# An Antibody Fv on the Copper Chaperone CopZ: The Interface Position by Position

## A glutamate among alanines

The most distinctive feature of this site is a glutamate on a helix of the target, set among small alanines. It offers a binder one strong negative charge in surroundings that otherwise favor close, greasy contact. The target is the copper chaperone CopZ, and the binder is an antibody Fv with a heavy chain (HC) and a light chain (LC).

Target sequence: MAEATLQVEGMTCNHCKMSVEKALRGLEGITAVAVDLAAKTAHVTYDPAKVNLEAMKKAVAEAGYEVK

Starting binder sequence: VH: QVQLPESGPRLVKPSETLSLTCSVSGELDEDDIELFTWIRQHPGKGLEWIGNIFLHGLTFYSPSLKTRLTISIDTSKNQFYLRLNSATAADTAVYYCARRIVLFNGGSSDVKIKEVWGQGTTVTVSS VL: DIVMTQSPLSLPVTPGEPASISCRSSQSELDSNGLILRDWYLQKPGQSPQLLIYLNSDRFSGVPDRFSGSGSGTYFTLKISRVEAEDVGVYYCMQSRNRRRTFGQGTKVEIK

Modelled complex:
């Protein structure tokens, strides 16, 4: 298991947090997602054999946000 | 079958508001990520992105139209809207709506999508 | 203020031959941490645009495998390995950056 902290632009409300969480949890290989709205981060625990950072960035982008 | 019919007045007078409705067939799924987009095409020209709205409320506008533009959605009616104030002849175009759905794939690490476009509606701004 | 420049603007083709369309973004040295998403559309005569390629290189459902997308940085391409008569129309690239979307001016593909 690997961990990553994503800096996510555009999150301003609880609805934004939920959308980012949903996008990331929709990917196979993600085992945990914790969004910190104040820090504008998403902490992700994942299986690197199943999912990578590019897939996570694409999912967040399709939800309308941007990983820095 | 047309899944995203665009509707609204086909003739708009200068300085008035151009208003269009896009009707979504089927059920909106609040558990999905859904994106609704307005695009226009001027006579003999290419595609121009107007703006979009996500089902969860996040909205983005073309910078050149932003000061006159409102995009909104009414989930109880399965409709989303384009409102462009202070219309001019330069707003004459075919207007399209489009819907993109991010599909949650149980067991997949890839992002997949579904996308549908309306057939387009011609709006003429003329006195 | 992003400008997307397509090349060529007109592309006469012979069926069975390959074709390539390029698109270049006016933004060059962008934030390296940002993801740039690229789509390709075809608008056949008298029709609404239809999605061919999304997320840089993924083929949309039902799109034949003769279509492929690739590229990096400010430059990306659509390739058709064997053009067919049904492929005529206007092709548009589209790029999403900073949650704004910009279309190229279009490439008209027609049979010689």
């Amino acid at each position: 298991m690997a961990e990553a902290t994503l800096q996510v632009e555009g999150m301003t409300c609880n609805h934004c947090k939920m959308s980012v969480e949903k996008a990331l949890r929709g990917l196979e290989g993600i085992t945990a997602v914790a969004v910190d709205l104040a820090a504008k981060t998403a902490h992700v625990t994942y299986d690197p054999a199943k999912v990578n950072l590019e897939a996570m960035k694409k999912a967040v982008a399709e939800a309308g946000y941007e990983v820095k | 079958q047309v899944q995203l019919p665009e509707s609204g007045p086909r003739l708009v007078k200068p300085s008035e508001t151009l208003s269009l409705t896009c009707s979504v067939s089927g059920e909106l799924d609040e558990d999905d990520i859904e994106l609704f987009t307005w695009i226009r095409q001027h006579p003999g020209k290419g595609l121009e992105w107007i703006g979009n709205i996500f089902l969860h409320g996040l909205t983005f506008y073309s910078p050149s139209l932003k000061t006159r533009l409102t995009i909104s959605i009414d989930t109880s009616k399965n409709q989303f809207y384009l409102r462009l104030n202070s219309a001019t002849a330069a707003d004459t175009a075919v207007y399209y709506c489009a819907r993109r759905i991010v599909l949650f794939n149980g067991g997949s690490s890839d992002v997949k999508i579904k996308e549908v476009w309306g057939q387009g509606t011609t709006v003429t701004v003329s006195s | 203020d992003i400008v997307m420049t397509q090349s060529p603007l007109s592309l006469p083709v012979t069926p069975g031959e390959p074709a390539s369309i390029s698109c270049r973004s006016s933004q060059s040295e962008l934030d390296s941490n940002g993801l740039i998403l690229r789509d390709w559309y075809l608008q056949k005569p008298g029709q609404s645009p239809q999605l061919l390629i999304y997320l840089n290189s993924d083929r949309f459902s039902g799109v034949p495998d003769r279509f492929s997308g690739s590229g990096s940085g400010t430059y990306f391409t659509l390739k058709i390995s064997r053009v067919e008569a049904e492929d005529v129309g206007v092709y548009y690239c589209m790029q999403s950056r900073n949650r704004r979307r910009t279309f190229g001016q279009g490439t008209k593909v027609e049979i010689k």

Residues are numbered sequentially along each chain shown, not by an antibody scheme. No laboratory measurement enters this section: structures and effects alike are computed, and each effect is called from how a structure prediction model scores the interface.

The glutamate is Glu62 of CopZ. In the starting model, HC Arg100 in CDR-H3 forms a salt bridge with it, while HC Phe54 and HC Ile33 lie against Ala63. HC Phe104 covers Lys22, Ala23 and Gly26, and the light chain reaches Lys57, Lys58 and Glu66. Each design below applies one or more swaps to the parent sequence, meaning the best sequence so far.

## The light-chain edge and the base of CDR-H1

Applied to the parent sequence, LC leucine 35 to isoleucine is predicted to disfavor binding. In the parent sequence, this CDR-L1 leucine rests on CopZ Lys57 and Lys58; with isoleucine, the model no longer places the interface reliably. The two side chains are equally greasy and equal in size, so the difference may lie in isoleucine's branching close to the backbone. The parent sequence is unchanged.

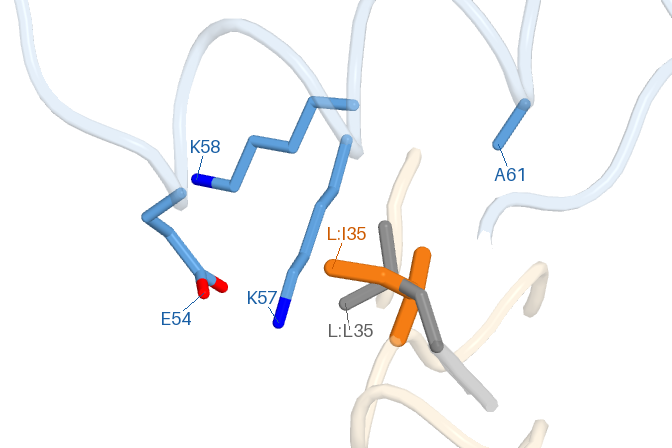
Close-up of LC leucine 35 to isoleucine, with the old side chain in gray, the new one in orange and CopZ Glu54, Lys57, Lys58 and Ala61 in blue. In every panel, a dashed line is a polar contact in that particular model; the text goes by what most predictions agree on, which may be fewer bonds.

With HC leucine 35 to histidine, the binder is predicted to hold the target much more tightly. Leu35, in CDR-H1, has no steady contact with CopZ, and His35 only grazes Glu62. Nearby, HC Ile33 gains contact with Lys22, while HC Phe54 loses its contact with Glu62. These small shifts do not explain so large an effect. Histidine 35 is carried into the parent sequence.

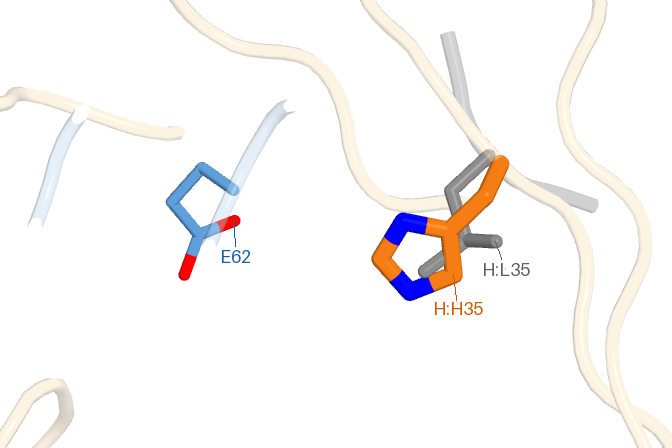
Close-up of HC leucine 35 to histidine, with CopZ Glu62.

## From His15 across to Glu66

The next design combines HC histidine 56 to aspartate, HC phenylalanine 104 to leucine and HC valine 111 to proline. Its predicted affinity class is badly compromised. In the parent sequence, His56 touches His15, Ser19 and Tyr65, and its side chain hydrogen-bonds to the backbone of Ala63; Phe104 covers Lys22, Ala23 and Gly26; Val111 sits on Lys58 and Ala59. None of the three replacements is placed with confidence. Aspartate is smaller than histidine and cannot cover the same surface, which may contribute, but the swaps are not separated. The parent sequence stands.

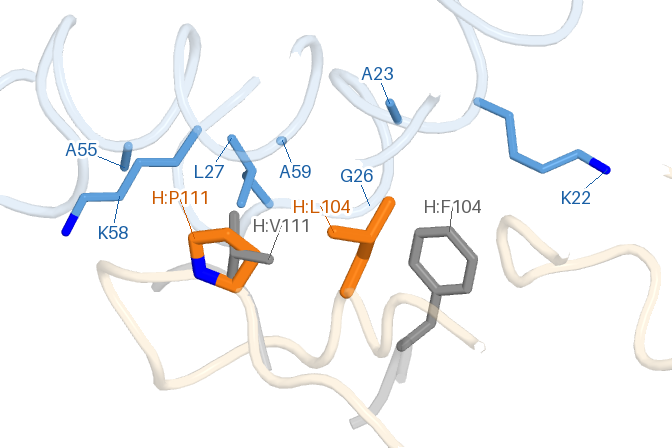
Close-up of HC phenylalanine 104 to leucine and HC valine 111 to proline, with CopZ Lys22, Ala23, Gly26, Leu27, Ala55, Lys58 and Ala59.

With LC asparagine 98 to arginine in place, the binder is predicted to fall far short of the parent sequence. Asn98, in CDR-L3, makes slight contact with Glu66, and Arg98 hydrogen-bonds to that residue through its backbone. LC Leu37 gains Ala61 and HC Ile113 gains Glu62, but LC Leu55 loses its backbone hydrogen bond to Lys58. On contacts alone the drop is hard to account for; one more positive charge in a loop already rich in arginine may be costly. Asparagine 98 stays.

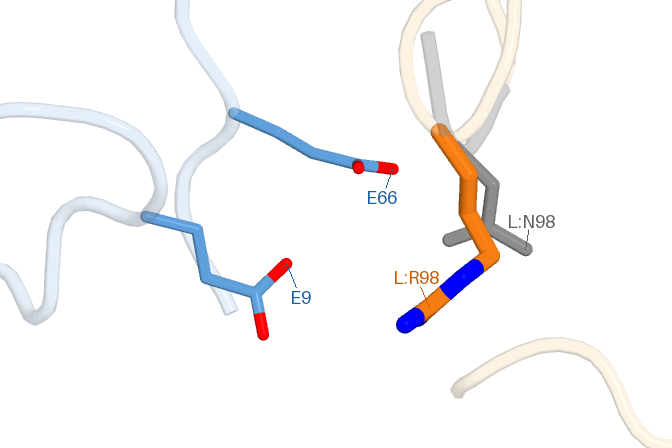
Close-up of LC asparagine 98 to arginine, with CopZ Glu9 and Glu66.

## The CDR-H3 loop and the CDR-H2 aromatic

Applied together to the parent sequence, HC phenylalanine 60 to methionine, HC arginine 100 to threonine and HC serine 109 to threonine are predicted to disfavor binding strongly. Met60 gains a firmer contact with Gly64. Thr100, however, gives up the salt bridge with Glu62, and Thr109 keeps contact with Lys50 but loses Glu28, Val51 and the side-chain hydrogen bond to the Lys50 backbone. The lost charge pair is a likely contributor, since threonine is uncharged, though the design cannot isolate it. The parent sequence is kept.

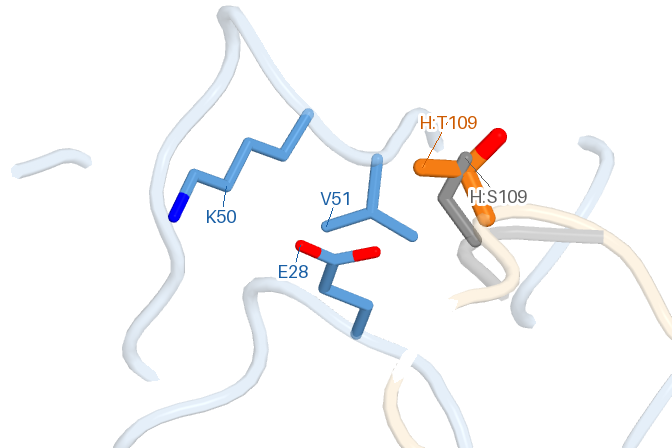
Close-up of HC serine 109 to threonine, with CopZ Glu28, Lys50 and Val51.

With HC glycine 107 to proline, HC serine 108 to aspartate and HC serine 109 to asparagine, the binder is predicted to hold the target much less tightly. In the parent sequence, Ser108 pairs backbone to backbone with Glu28, and Ser109 reaches Glu28, Val51 and the Lys50 backbone. The model places none of the three new residues reliably. Aspartate brings a negative charge close to that of Glu28, a plausible but unisolated cause. All three swaps are dropped.

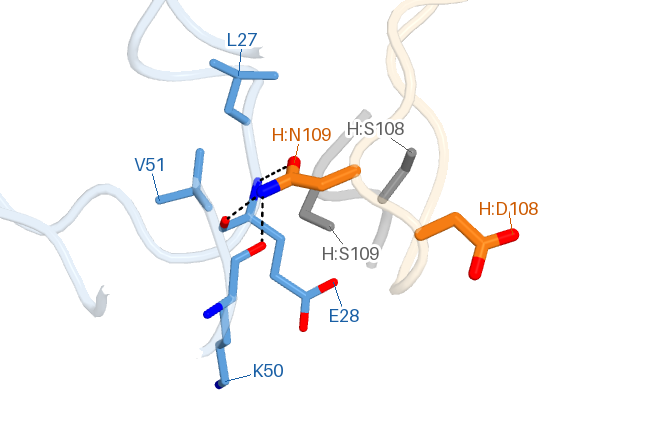
Close-up of HC serine 108 to aspartate and HC serine 109 to asparagine, with CopZ Leu27, Glu28, Lys50 and Val51.

The predicted affinity class for HC phenylalanine 54 to isoleucine is badly compromised. Phe54, in CDR-H2, lies over Ala63 and Gly64, and with isoleucine the binding arrangement is no longer predicted with confidence. Because this swap stands alone, the effect belongs to position 54. Isoleucine is smaller and lacks the flat aromatic ring, which probably leaves these small target residues less well covered. Phenylalanine remains in the parent sequence.

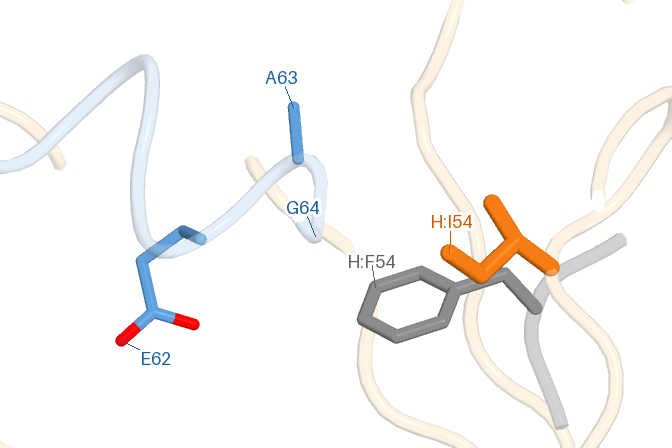
Close-up of HC phenylalanine 54 to isoleucine, with CopZ Glu62, Ala63 and Gly64.

## Glu62, the helix alanines and Lys58

With HC arginine 100 to tyrosine, HC phenylalanine 104 to tyrosine and HC serine 108 to alanine in place, the binder is predicted to underperform the parent sequence by a wide margin. Tyr100 still hydrogen-bonds to Glu62, and Tyr104 adds a side-chain hydrogen bond to the Ala59 backbone but leaves Lys22. Ala108 loses the backbone pairing with Glu28. HC Asp32 even gains a salt bridge with Lys22. Tyrosine cannot supply the positive charge that arginine sets against Glu62, which may outweigh these gains, but the three swaps remain entangled. The parent sequence is unchanged.

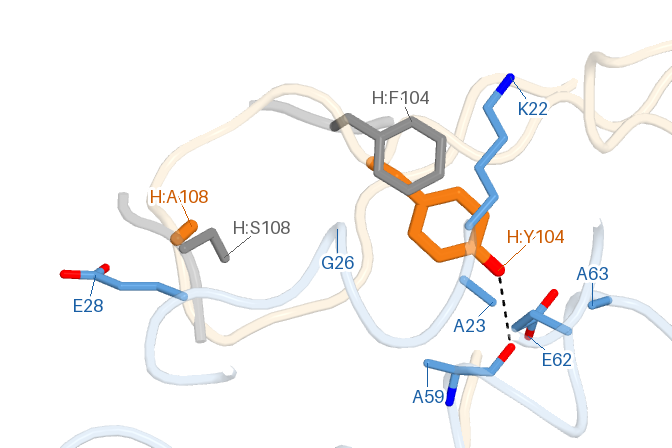
Close-up of HC phenylalanine 104 to tyrosine and HC serine 108 to alanine, with CopZ Lys22, Ala23, Gly26, Glu28, Ala59, Glu62 and Ala63.

Applied to the parent sequence, HC isoleucine 33 to valine is predicted to disfavor binding strongly. Val33 still meets Lys22, Ala23 and Ala63, just as Ile33 does. Around it, HC His56 gains a hydrogen bond to Ser19 but gives up Tyr65 and the Ala63 backbone. Valine is shorter by one carbon and may fill the space less completely, yet the contacts do not account for the size of the drop. Isoleucine stays.

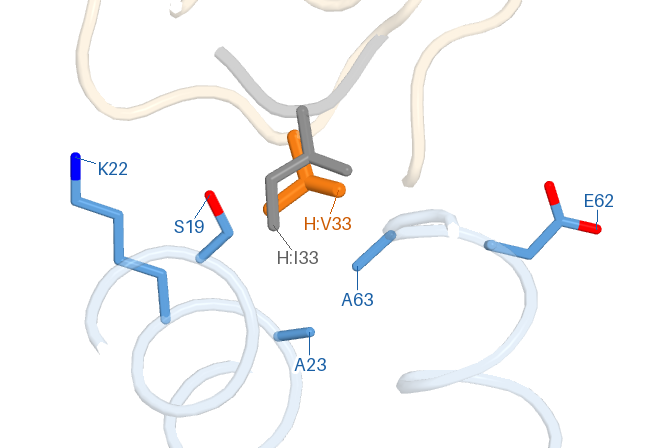
Close-up of HC isoleucine 33 to valine, with CopZ Ser19, Lys22, Ala23, Glu62 and Ala63.

With HC valine 111 to leucine, the binder is predicted to hold the target less tightly. Leu111 keeps the contacts of Val111 with Lys58 and Ala59, but elsewhere in CDR-H3 Ser108 loses its backbone pairing with Glu28 and Ser109 loses Val51. The bulkier side chain may disturb the rest of the loop. The parent sequence keeps valine.

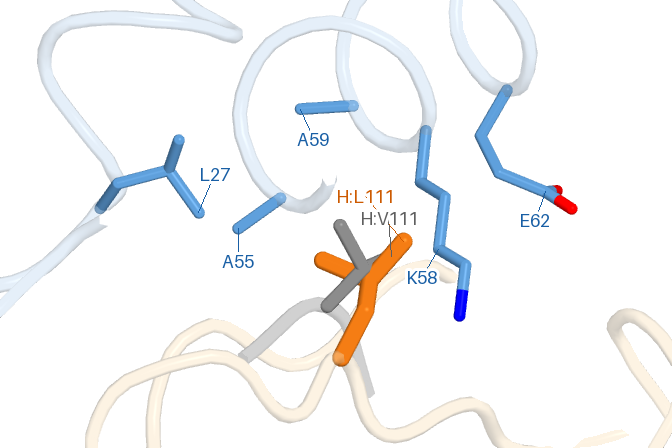
Close-up of HC valine 111 to leucine, with CopZ Leu27, Ala55, Lys58, Ala59 and Glu62.

## The Lys50 corner and the Gly64–Tyr65 end

The next design joins HC leucine 58 to aspartate, HC serine 109 to lysine and LC leucine 55 to isoleucine. Its predicted affinity class is badly compromised. The parent residues touch Gly64 and Tyr65, the Lys50 region, and Lys58 with Glu62, respectively; none of the replacements is placed reliably. Lysine 109 would bring a positive charge towards Lys50, a possible penalty, though no single swap can be blamed. The parent sequence stands.

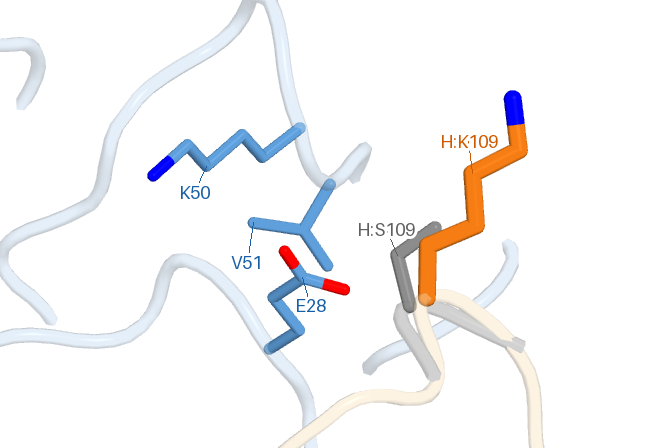
Close-up of HC serine 109 to lysine, with CopZ Glu28, Lys50 and Val51.

With HC serine 109 to tyrosine in place, the binder is predicted to underperform the parent sequence. Tyr109 still touches Lys50 but loses Glu28, Val51 and the hydrogen bond to the Lys50 backbone, and HC His56 loses His15. Tyrosine is probably too large to repeat the compact contact serine makes here. Serine 109 is retained.

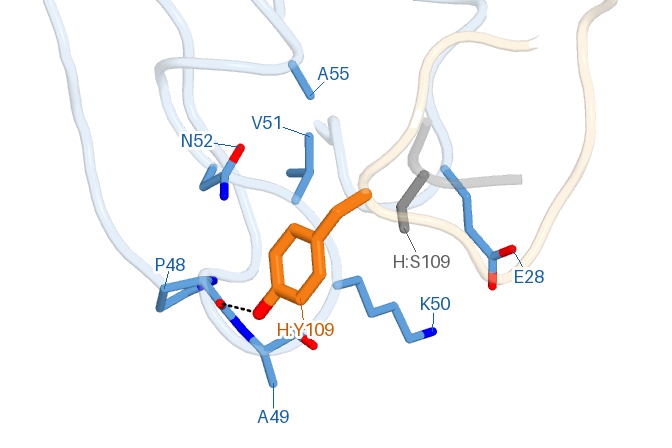
Close-up of HC serine 109 to tyrosine, with CopZ Glu28, Pro48, Ala49, Lys50, Val51, Asn52 and Ala55.

Applied together to the parent sequence, HC leucine 58 to arginine, HC phenylalanine 104 to leucine and LC glycine 34 to serine are predicted to favor binding. Arg58 keeps Tyr65 and adds a side-chain hydrogen bond to the Gly64 backbone, which leucine has no polar group to make. Leu104 retains only Lys22, and Ser34 makes slight contact with Glu66. HC Asp31 gains a salt bridge with Lys22. The new hydrogen bond is an attractive explanation, but the credit cannot be divided. All three swaps enter the parent sequence.

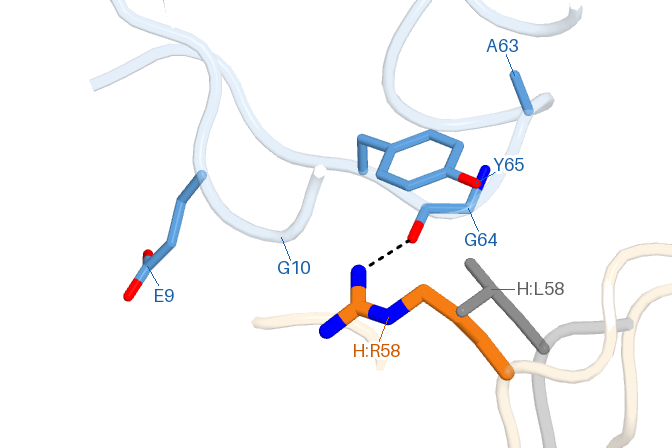
Close-up of HC leucine 58 to arginine, with CopZ Glu9, Gly10, Ala63, Gly64 and Tyr65.

## Around Lys22, Glu28 and Ala23

With HC isoleucine 33 to leucine, HC asparagine 105 to aspartate and HC valine 111 to proline, the binder is predicted to hold the target about as tightly. Leu33 trades Ala63 for Ser19, Pro111 extends its contact to Leu27 and Ala55, and HC Gly106 pairs with the Gly26 backbone, while HC Ser109 loses Glu28. Leucine matches isoleucine in size, which may help position 33 tolerate it. The parent sequence is kept.

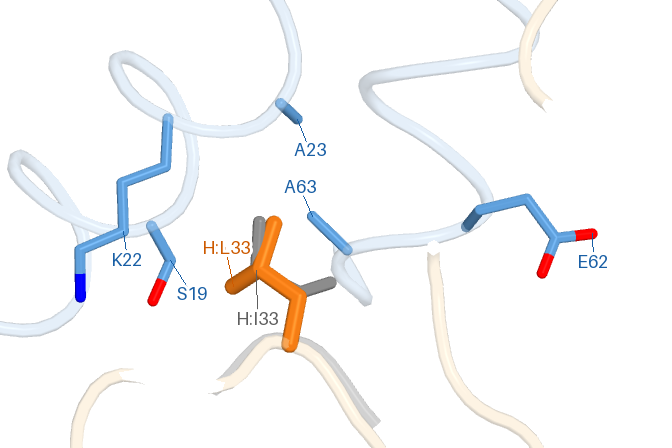
Close-up of HC isoleucine 33 to leucine, with CopZ Ser19, Lys22, Ala23, Glu62 and Ala63.

The predicted affinity class for HC glycine 107 to arginine is essentially unaltered. Arg107 only skims Gly26 and Glu28. HC Leu104 and HC Gly106 gain contacts with Gly26, while HC Ser109 loses Glu28. A positive charge near Glu28 might be expected to help, but so slight a contact probably earns little. Glycine remains.

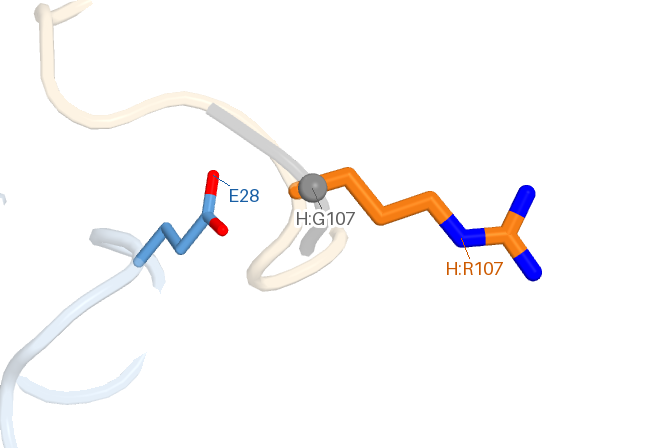
Close-up of HC glycine 107 to arginine, with CopZ Glu28.

With HC valine 102 to leucine in place, the binder is predicted to outperform the parent sequence. Val102 touches Glu62 alone, whereas Leu102 also reaches Ala23. HC Ile33 gains Ser19, and HC Ile113 gains Glu62. The longer greasy side chain probably covers more of the helix surface. Leucine 102 joins the parent sequence.

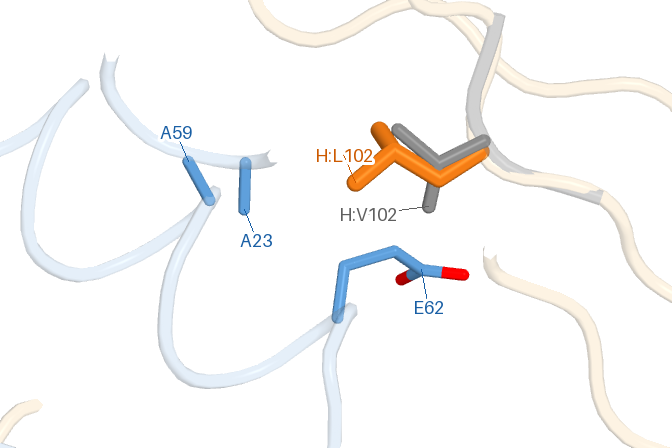
Close-up of HC valine 102 to leucine, with CopZ Ala23, Ala59 and Glu62.

## The selected sequence

This last parent sequence is the best of the series, and is predicted to be far better than the start. It carries HC His35, Arg58, Leu102 and Leu104, and LC Ser34.

Selected binder sequence: VH: QVQLPESGPRLVKPSETLSLTCSVSGELDEDDIEHFTWIRQHPGKGLEWIGNIFLHGRTFYSPSLKTRLTISIDTSKNQFYLRLNSATAADTAVYYCARRILLLNGGSSDVKIKEVWGQGTTVTVSS VL: DIVMTQSPLSLPVTPGEPASISCRSSQSELDSNSLILRDWYLQKPGQSPQLLIYLNSDRFSGVPDRFSGSGSGTYFTLKISRVEAEDVGVYYCMQSRNRRRTFGQGTKVEIK

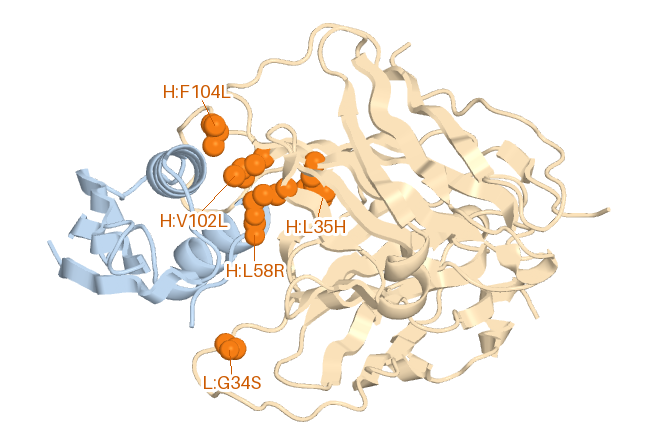
The whole selected complex, with CopZ in pale blue, the binder in pale orange and the side chains that differ from the start as orange spheres.

## What this target wants from a binder

The predictions favor a heavy chain that sets greasy side chains on the helix surface and charges at its edges. HC position 54 needs an aromatic ring over Ala63 and Gly64. Position 33 needs a full-sized aliphatic: valine falls short, while leucine is tolerated in company. Position 102 gains from leucine, and position 111 is best left as valine, since leucine costs affinity in the model and proline gives mixed results in groups.

Arginine at HC 100 is worth keeping opposite Glu62, although both replacements were tried only alongside other swaps. Arginine at 58 and leucine at 104 belong to a favorable group, while aspartate at 58 appears only in a failing one. Histidine at 35 helps greatly for reasons the contacts do not show.

At HC 109, a small serine suits the Lys50 backbone: tyrosine alone is worse, and threonine, asparagine and lysine all sit in designs that fail. On the light chain, the predictions favor keeping leucine 35 and avoiding an extra arginine at 98.